How can a helical binder cover a sheet whose oily and aromatic side chains lie among polar and charged ones? That is the problem posed by this site on tetracenomycin polyketide synthesis protein TcmI, from Actinomycetes. Every structure and binding outcome below is computed, and none is measured.

Target sequence: MSLYTSLIVAKLNTDRLDDISKLFAEFDRSYMPERMGTVRRQLFTFHDLYFHLQDFETEAGTERIESAKNDPAFVQISKDLRPFFKPYDPNWQSPKDAIANRFYHWERPHG

Starting minibinder, 85 residues: SDEAFEAEVRAKIAELVAFQDAKLDYFRKNGITDEDFDAAVLEGFAYVRDNFDLDEIEERAPQLFFTIVGLIASFIVRLQSILNQ

The two are predicted to dock like this:
């Protein structure tokens, strides 16, 4: 059995975590998790950091992920997410009182 | 001095690694539930919050800051790997 685990780390540019959750909830209700092979998604904040953890079901999911990046739904959520994160910058600044918080959790229904 | 500060942070990083390794070894032997995963991730964040001044480290030793962030990320991924077994 092989699963991919992917983790993306970024700096937040918002305190509106519920807006991010809503975008992923709509994306995860669509056909896109099945197209990409996503079986689980978890979003965490800590300090001013965002951790986006995904599990994908197979090696064939890697090829599906690459082809899925051109899907209009993927393009749209990427555009909608952009304002919530700072551009990558090795000199980014942290908010002082960030608390660790898992603010989104999705698993594919088993049936 | 910056050298003394960095040495102190590196010692705390070694303690963080030991904490993470102990947790991972425990879960590898005993298994992990979804509740265990949630608690372990939050415990890992709390450990970093309680033992590191991240604002000061980012300012004075940015390479050590990125090391700590990488250790947090690695811990989460390794816990998830155990959960998915």
């Amino acid at each position: 059995m092989s699963l991919y685990t992917s983790l993306i780390v970024a700096k937040l540019n918002t305190d509106r975590l519920d807006d991010i959750s809503k975008l992923f909830a709509e994306f995860d209700r669509s056909y896109m998790p099945e197209r990409m092979g996503t079986v689980r998604r978890q979003l965490f904040t800590f300090h001013d950091l965002y951790f986006h953890l995904q599990d994908f079901e197979t090696e064939a999911g890697t090829e599906r992920i690459e082809s899925a990046k051109n899907d209009p739904a993927f393009v749209q959520i990427s555009k909608d997410l952009r304002p919530f994160f700072k551009p990558y910058d090795p000199n980014w600044q942290s908010p002082k009182d960030a608390i660790a918080n898992r603010f989104y959790h999705w698993e594919r229904p088993h049936g | 001095s910056d050298e003394a500060f960095e040495a102190e942070v590196r010692a705390k990083i070694a303690e963080l690694v030991a904490f993470q390794d102990a947790k991972l070894d425990y879960f590898r032997k005993n298994g992990i539930t979804d509740e265990d995963f949630d608690a372990a991730v939050l415990e890992g964040f709390a450990y970093v919050r309680d033992n590191f001044d991240l604002d000061e480290i980012e300012e004075r030793a940015p390479q050590l800051f990125f090391t700590i962030v990488g250790l947090i990320a690695s811990f989460i991924v390794r816990l998830q790997s155990i959960l998915n077994q």

Each step alters the current lead, the best design so far, and is judged against it. All substitutions are in the binder.

## Step 1: A73Y

Problem: Ala73, on binder helix 4, just grazes target Leu7, Val9 and Phe51. Is binding predicted to be weaker or stronger with A73Y?

Solution: Weaker, so the starting design stays. The variant cannot be placed reliably on the target, possibly because the tyrosine ring needs more room than is available.

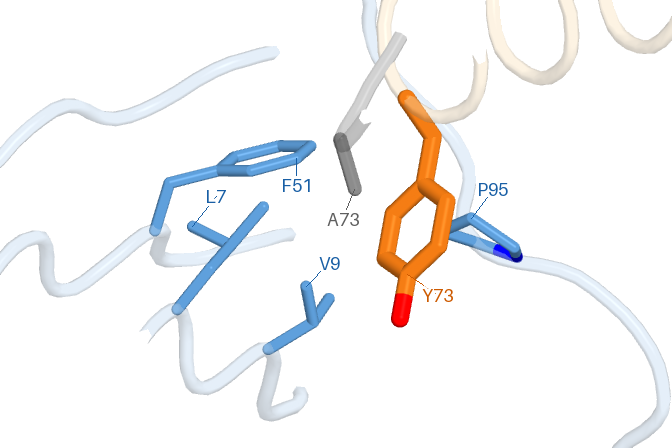
A73Y beside target Leu7, Val9 and Phe51, with the old side chain gray, the new one orange and target residues blue. In every panel, a dashed line is a polar contact in that particular model; the description keeps to bonds found in a majority of the models.

## Step 2: F65V

Problem: Phe65, on helix 4, rests against target Trp92. Does the F65V variant lose predicted affinity?

Solution: Yes, a great deal, and Phe65 stays. No dependable binding arrangement emerges. Valine, small and branched near the backbone, may be a poor replacement for a broad ring in this helix.

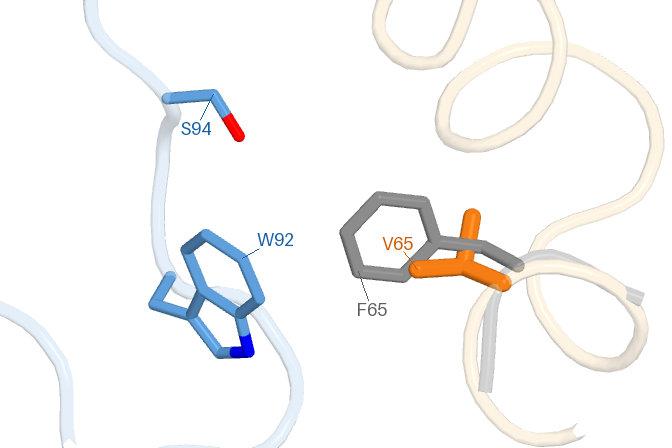
F65V overlaid on the earlier pose, near target Trp92 and Ser94.

## Step 3: N84E

Problem: Asn84, on helix 4, touches target Leu3 and hydrogen-bonds to target Arg40 and Asp55. What verdict would you give N84E?

Solution: Unfavourable; predicted binding goes down, and Asn84 stays. The variant's placement is uncertain. Glutamate lacks the amide's hydrogen-bond donor, and its charge probably repels target Asp55.

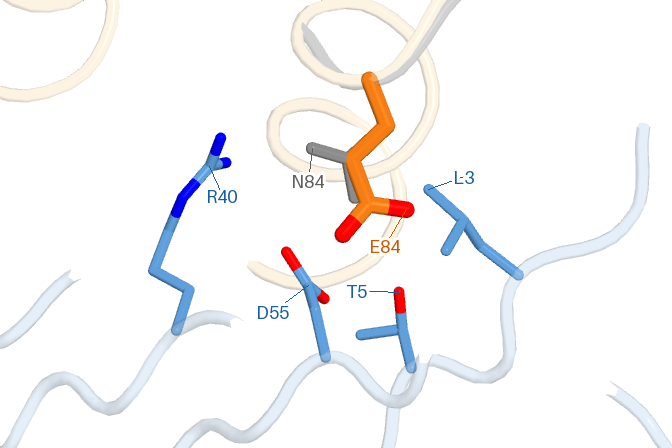
N84E overlaid on the earlier pose, near target Leu3, Arg40 and Asp55.

## Step 4: F45V

Problem: Phe45, on helix 2, nestles among target Phe44, Phe46, Phe51 and Ala100. How would F45V change the interaction?

Solution: It is predicted to weaken it greatly, so Phe45 stays. The modelling finds no convincing fit. Valine likely leaves a hollow in this aromatic cluster.

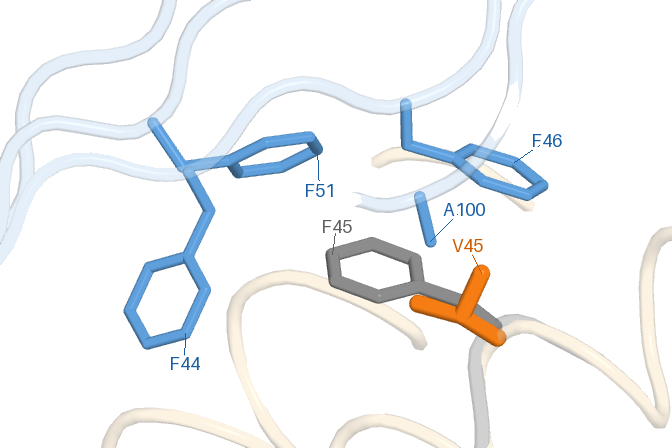
F45V overlaid on the earlier pose, among target Phe44, Phe46, Phe51 and Ala100.

## Step 5: D34H

Problem: Asp34, on helix 2, lies near target Glu107, which is also negative. Rate D34H: helps, hurts, or neutral?

Solution: It helps in the prediction, and this variant becomes the current lead. His34 has no lasting target contact. The binder shifts, its Asn84 gaining a hydrogen bond to target Thr5 while its Leu42 leaves target Ala100. Relief of charge repulsion may explain the gain.

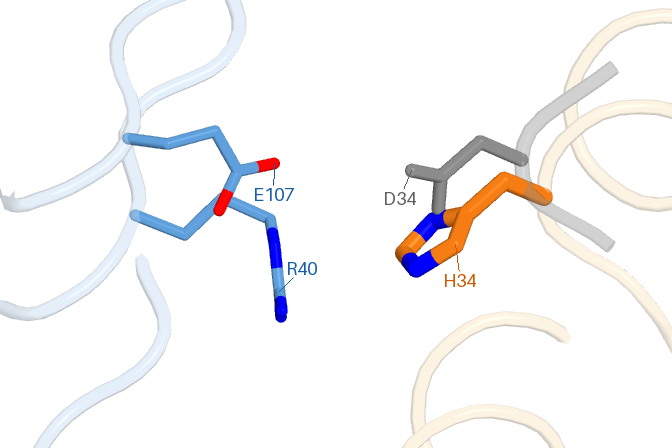
D34H near target Arg40 and Glu107.

## Step 6: A73W and Q80Y

Problem: On helix 4, Ala73 skims target Leu7, Val9 and Phe51, while Gln80 lies against target Thr5, Leu53 and Asp55 and hydrogen-bonds to target Gln42. Weaker or stronger: the binder with A73W and Q80Y?

Solution: Far weaker, by prediction, and neither is kept. No reliable complex emerges. The rings may crowd the sheet, but this step cannot separate their effects.

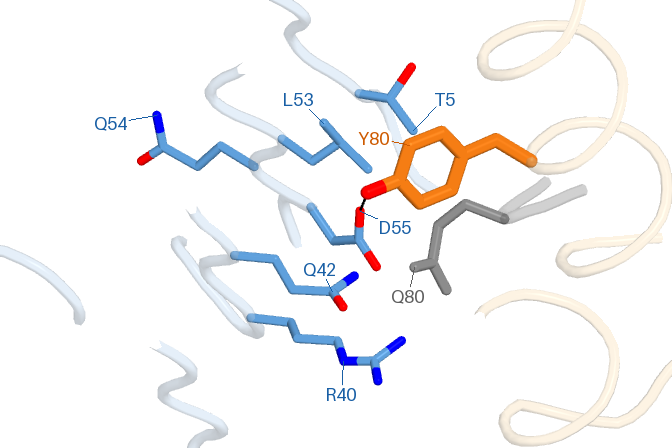
Q80Y among target Thr5, Gln42, Leu53 and Asp55.

## Step 7: F37A and S81A

Problem: Phe37, on helix 2, brushes target Gln42, Phe44 and Leu53, and Ser81, on helix 4, just reaches target Thr5. Does the variant with F37A and S81A lose predicted affinity?

Solution: Yes, and both are dropped. Neither alanine holds a target contact. The binder shifts, its His34 and Asp38 engaging target Arg40, while its Gln80 and Asn84 lose hydrogen bonds to target Gln42 and Arg40, respectively. Either substitution could be responsible.

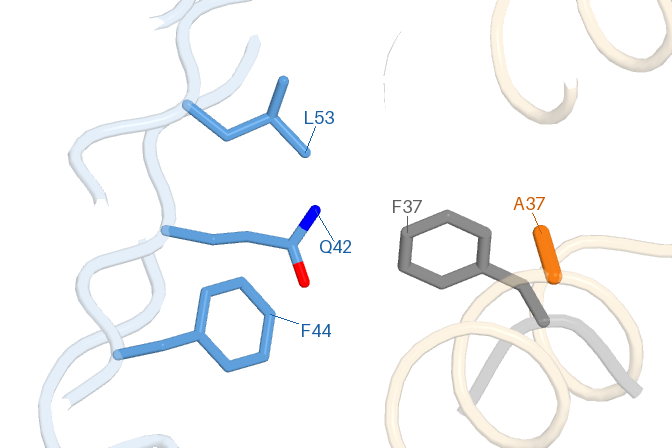
F37A beside target Gln42, Phe44 and Leu53.

## Step 8: L54I

Problem: Leu54, on helix 3, leans on target Phe46 and His47. What is your verdict on L54I?

Solution: Unfavourable; computed binding falls, and Leu54 stays. Ile54 reaches only target His47, and as the binder shifts, its Val69 leaves target Leu49. The two side chains are isomers, so the position of the branch probably matters.

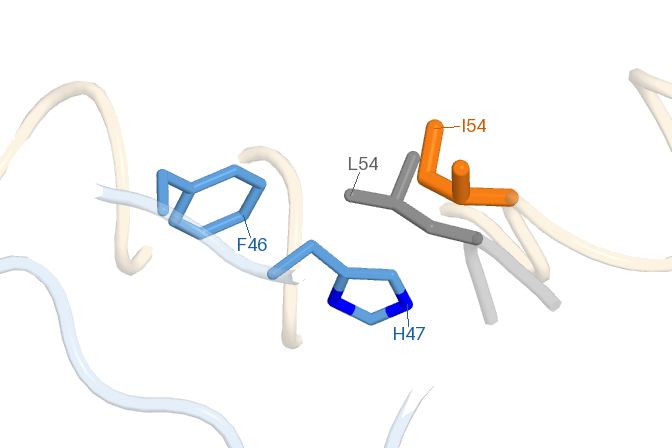
L54I against target Phe46 and His47.

## Step 9: F45Y and I76Y

Problem: Phe45, on helix 2, contacts target Phe44, Phe46, Phe51 and Ala100, and Ile76, on helix 4, contacts target Phe51 and Leu53. How would F45Y with I76Y change the interaction?

Solution: They are expected to weaken it severely, and neither is kept. The binder's position becomes uncertain. A buried hydroxyl at 45, excess bulk at 76, or both could be the cause.

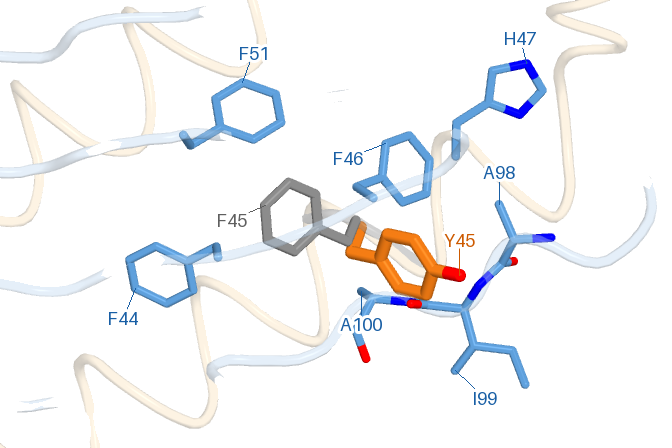
F45Y overlaid on the earlier pose, among target Phe44, Phe46, Phe51 and Ala100.

## Step 10: S81R

Problem: Ser81, on helix 4, makes only glancing contact with target Thr5. Does S81R help, hurt, or do neither?

Solution: It helps predicted binding and joins D34H in the current lead. Arg81 hydrogen-bonds to the backbone of target Thr5, plausibly because its long side chain spans a gap that serine cannot.

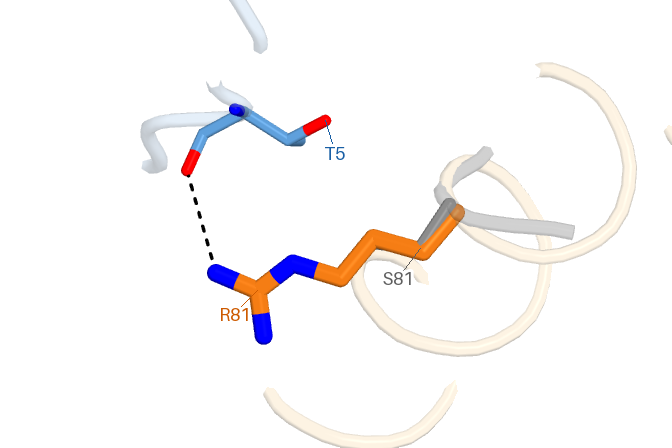
S81R beside target Thr5.

## Step 11: V48M

Problem: Val48, on helix 2, sits against target Phe46. Is modelled binding weaker or stronger with V48M?

Solution: Weaker, so Val48 stays. Met48 still meets target Phe46, but binder Ile72 no longer does. The longer chain may disturb the packing around this ring, outweighing the removal of a close approach between binder Glu58 and target Asp48, both negative.

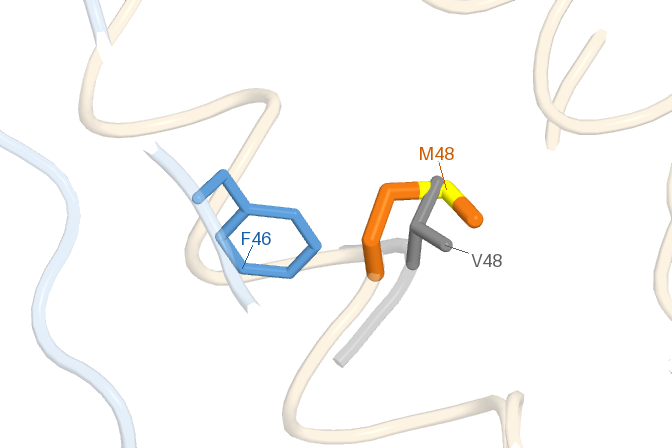
V48M against target Phe46.

## Step 12: I76V

Problem: Ile76, on helix 4, spans target Phe51 and Leu53. Does the I76V variant lose affinity?

Solution: Yes, predicted affinity is lost, and Ile76 stays. Val76 reaches only target Leu53, and binder Phe45 parts from target Phe44. Removing one carbon seems enough to loosen the hydrophobic centre.

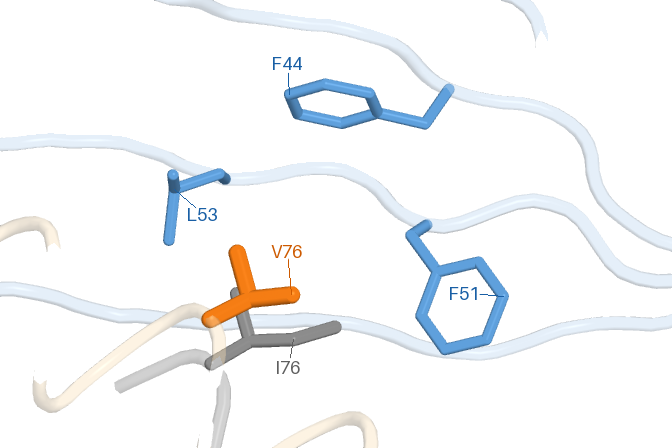
I76V near target Phe44, Phe51 and Leu53.

## Step 13: F37R

Problem: In the current lead, Phe37 on helix 2 rests on target Phe44. What verdict would you give F37R?

Solution: Very unfavourable; predicted binding drops sharply, and Phe37 stays. Arg37 lands near target Arg40 and Arg102, so an aromatic contact is probably traded for repulsion. Binder Arg81 also loses its hydrogen bond to the target backbone.

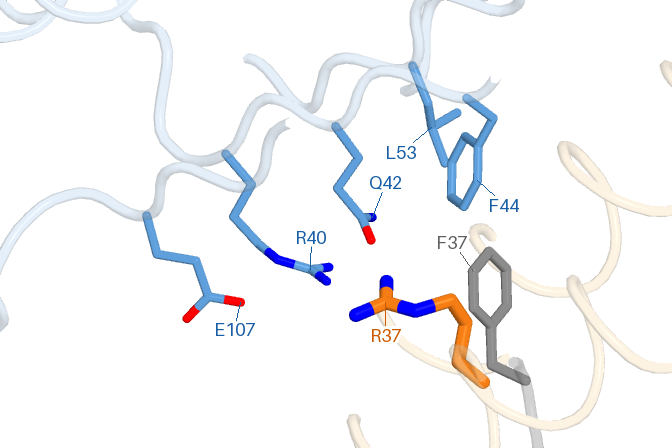
F37R near target Arg40, Gln42, Phe44 and Leu53.

## Step 14: V41M and I72W

Problem: Val41, on helix 2, touches target Phe44, and Ile72, on helix 4, touches target Phe46 and Phe51. What would V41M with I72W do to the interaction?

Solution: They would greatly weaken it, by computation, and both are dropped. No trustworthy placement is found. Larger side chains may overfill this snug region, though neither can be blamed alone.

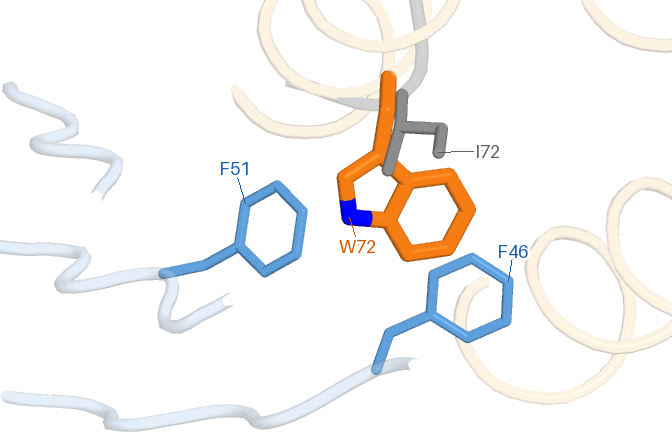
I72W overlaid on the earlier pose, beside target Phe46 and Phe51.

## Step 15: Q80Y

Problem: Gln80, on helix 4, contacts target Thr5, Leu53 and Asp55 and hydrogen-bonds to target Gln42. Rate Q80Y alone: helps, hurts, or neutral?

Solution: It badly hurts predicted binding, even without A73W, and Gln80 stays. Tyr80 keeps the packing partners but hydrogen-bonds to target Asp55 instead. Binder Arg81 and Asn84 both lose their hydrogen bonds to target Thr5, suggesting that the ring disrupts the surrounding polar network.

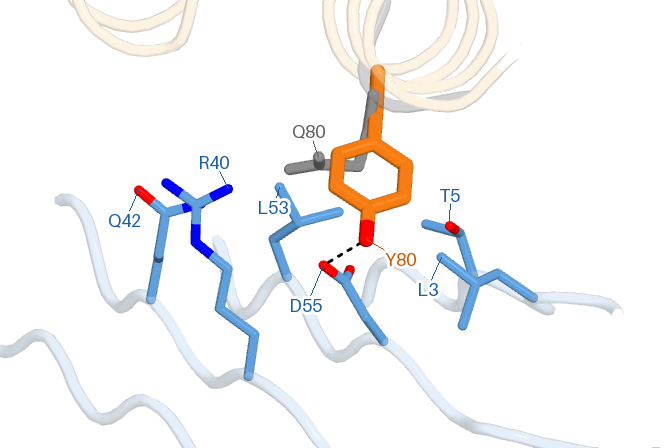
Q80Y among target Thr5, Gln42, Leu53 and Asp55.

## Step 16: H34D and D38K

Problem: On helix 2, His34 has no stable target partner, and Asp38 forms a salt bridge with target Arg102. Weaker or stronger: the binder with H34D and D38K?

Solution: Stronger, by prediction, and both enter the current lead alongside S81R. The restored Asp34 takes over the salt bridge to target Arg102, and Lys38 lies against that arginine. Binder Phe37 gains contact with target Leu53, while binder Arg81 loses its backbone hydrogen bond. Aspartate may suit position 34 better than before because it now has a positive partner, but the credit belongs to the pair.

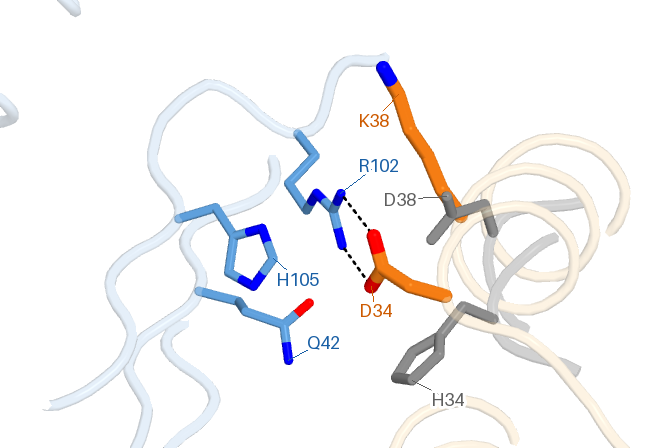
H34D and D38K near target Gln42, Arg102 and His105.

## Step 17: I57V

Problem: Ile57, on helix 3, makes no persistent contact with the target. Does the I57V variant lose affinity?

Solution: No, predicted affinity is roughly preserved, and the current lead keeps Ile57. Val57 also stays clear of the target, which likely explains the tolerance.

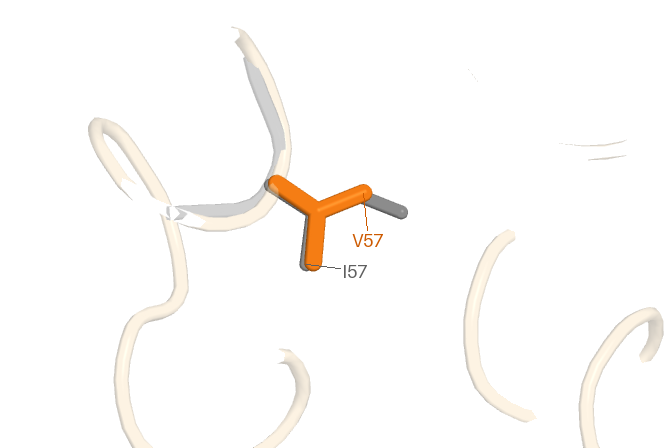
I57V, with no target residue close enough to be drawn.

## Step 18: F65I

Problem: Phe65, on helix 4, now only grazes target Lys11. What is your verdict on F65I?

Solution: Very unfavourable; modelled binding falls steeply, and Phe65 stays. Ile65 touches target Trp92, but binder Leu42 leaves target Asn101, and binder Asp55 loses its links to target His47 and Lys96. Contacts at position 65 do not explain so large a loss. Taken with F65V, it suggests that the ring supports the binder's own shape, or that branching near the backbone strains this helix.

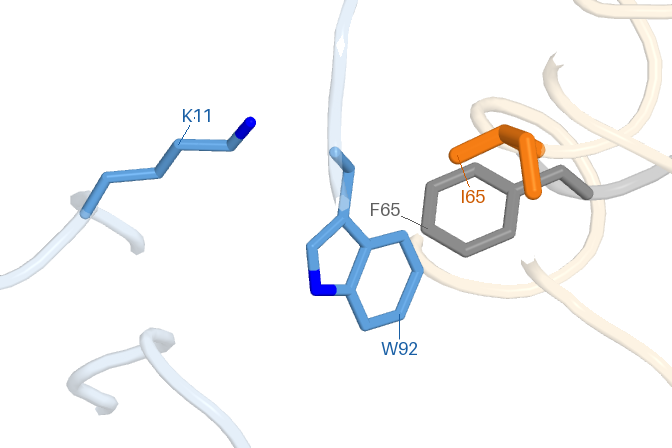
F65I near target Lys11 and Trp92.

## Step 19: D34Q

Problem: Asp34, on helix 2, forms a salt bridge with target Arg102. How would D34Q change the interaction?

Solution: It is predicted to change it little, and the current lead keeps Asp34. Gln34 hydrogen-bonds to target Gln42 and touches target His105. These contacts may offset both the lost salt bridge and a new repulsion between binder Lys38 and target Arg102.

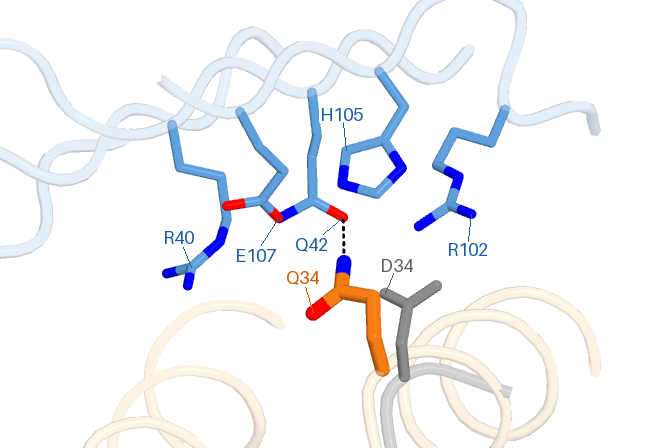
D34Q near target Gln42, Arg102 and His105.

## What this target wants

The best design overall comes from step 16: SDEAFEAEVRAKIAELVAFQDAKLDYFRKNGITDEDFKAAVLEGFAYVRDNFDLDEIEERAPQLFFTIVGLIASFIVRLQRILNQ

It differs from the start by D38K and S81R, and is predicted to bind far better, with a confidently modelled interface.

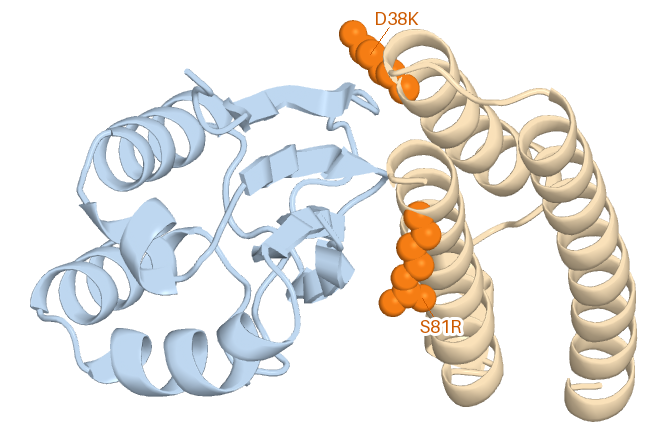
The final complex, with the target pale blue, the binder pale orange and side chains that differ from the start as orange spheres.

The predictions favour a closely fitted hydrophobic centre over target Phe44, Phe46, Phe51 and Leu53. The binder supplies phenylalanine at 37 and 45, valine at 41 and 48, leucine at 54 and isoleucine at 72 and 76, with a small alanine nearby at 73. Binder Phe65 is strongly preferred to valine or isoleucine despite its sparse contact with the target.

Around that centre, the predictions favour amides at binder positions 80 and 84, which together hydrogen-bond to target Thr5, Arg40, Gln42 and Asp55. Arginine is preferred to serine at 81, although its hydrogen bond does not persist in the final model. Binder Asp55 and Glu58 pair with target Lys96 and Lys11, but neither is varied here. Near target Arg102, binder Lys38 does about equally well with aspartate or glutamine at 34.

The predictions argue against trimming, enlarging or rebranching the central side chains, and against tyrosine at 73 or 80, arginine at 37 and glutamate at 84. Every predicted gain in this series comes from adjusting the polar edge while leaving the centre intact.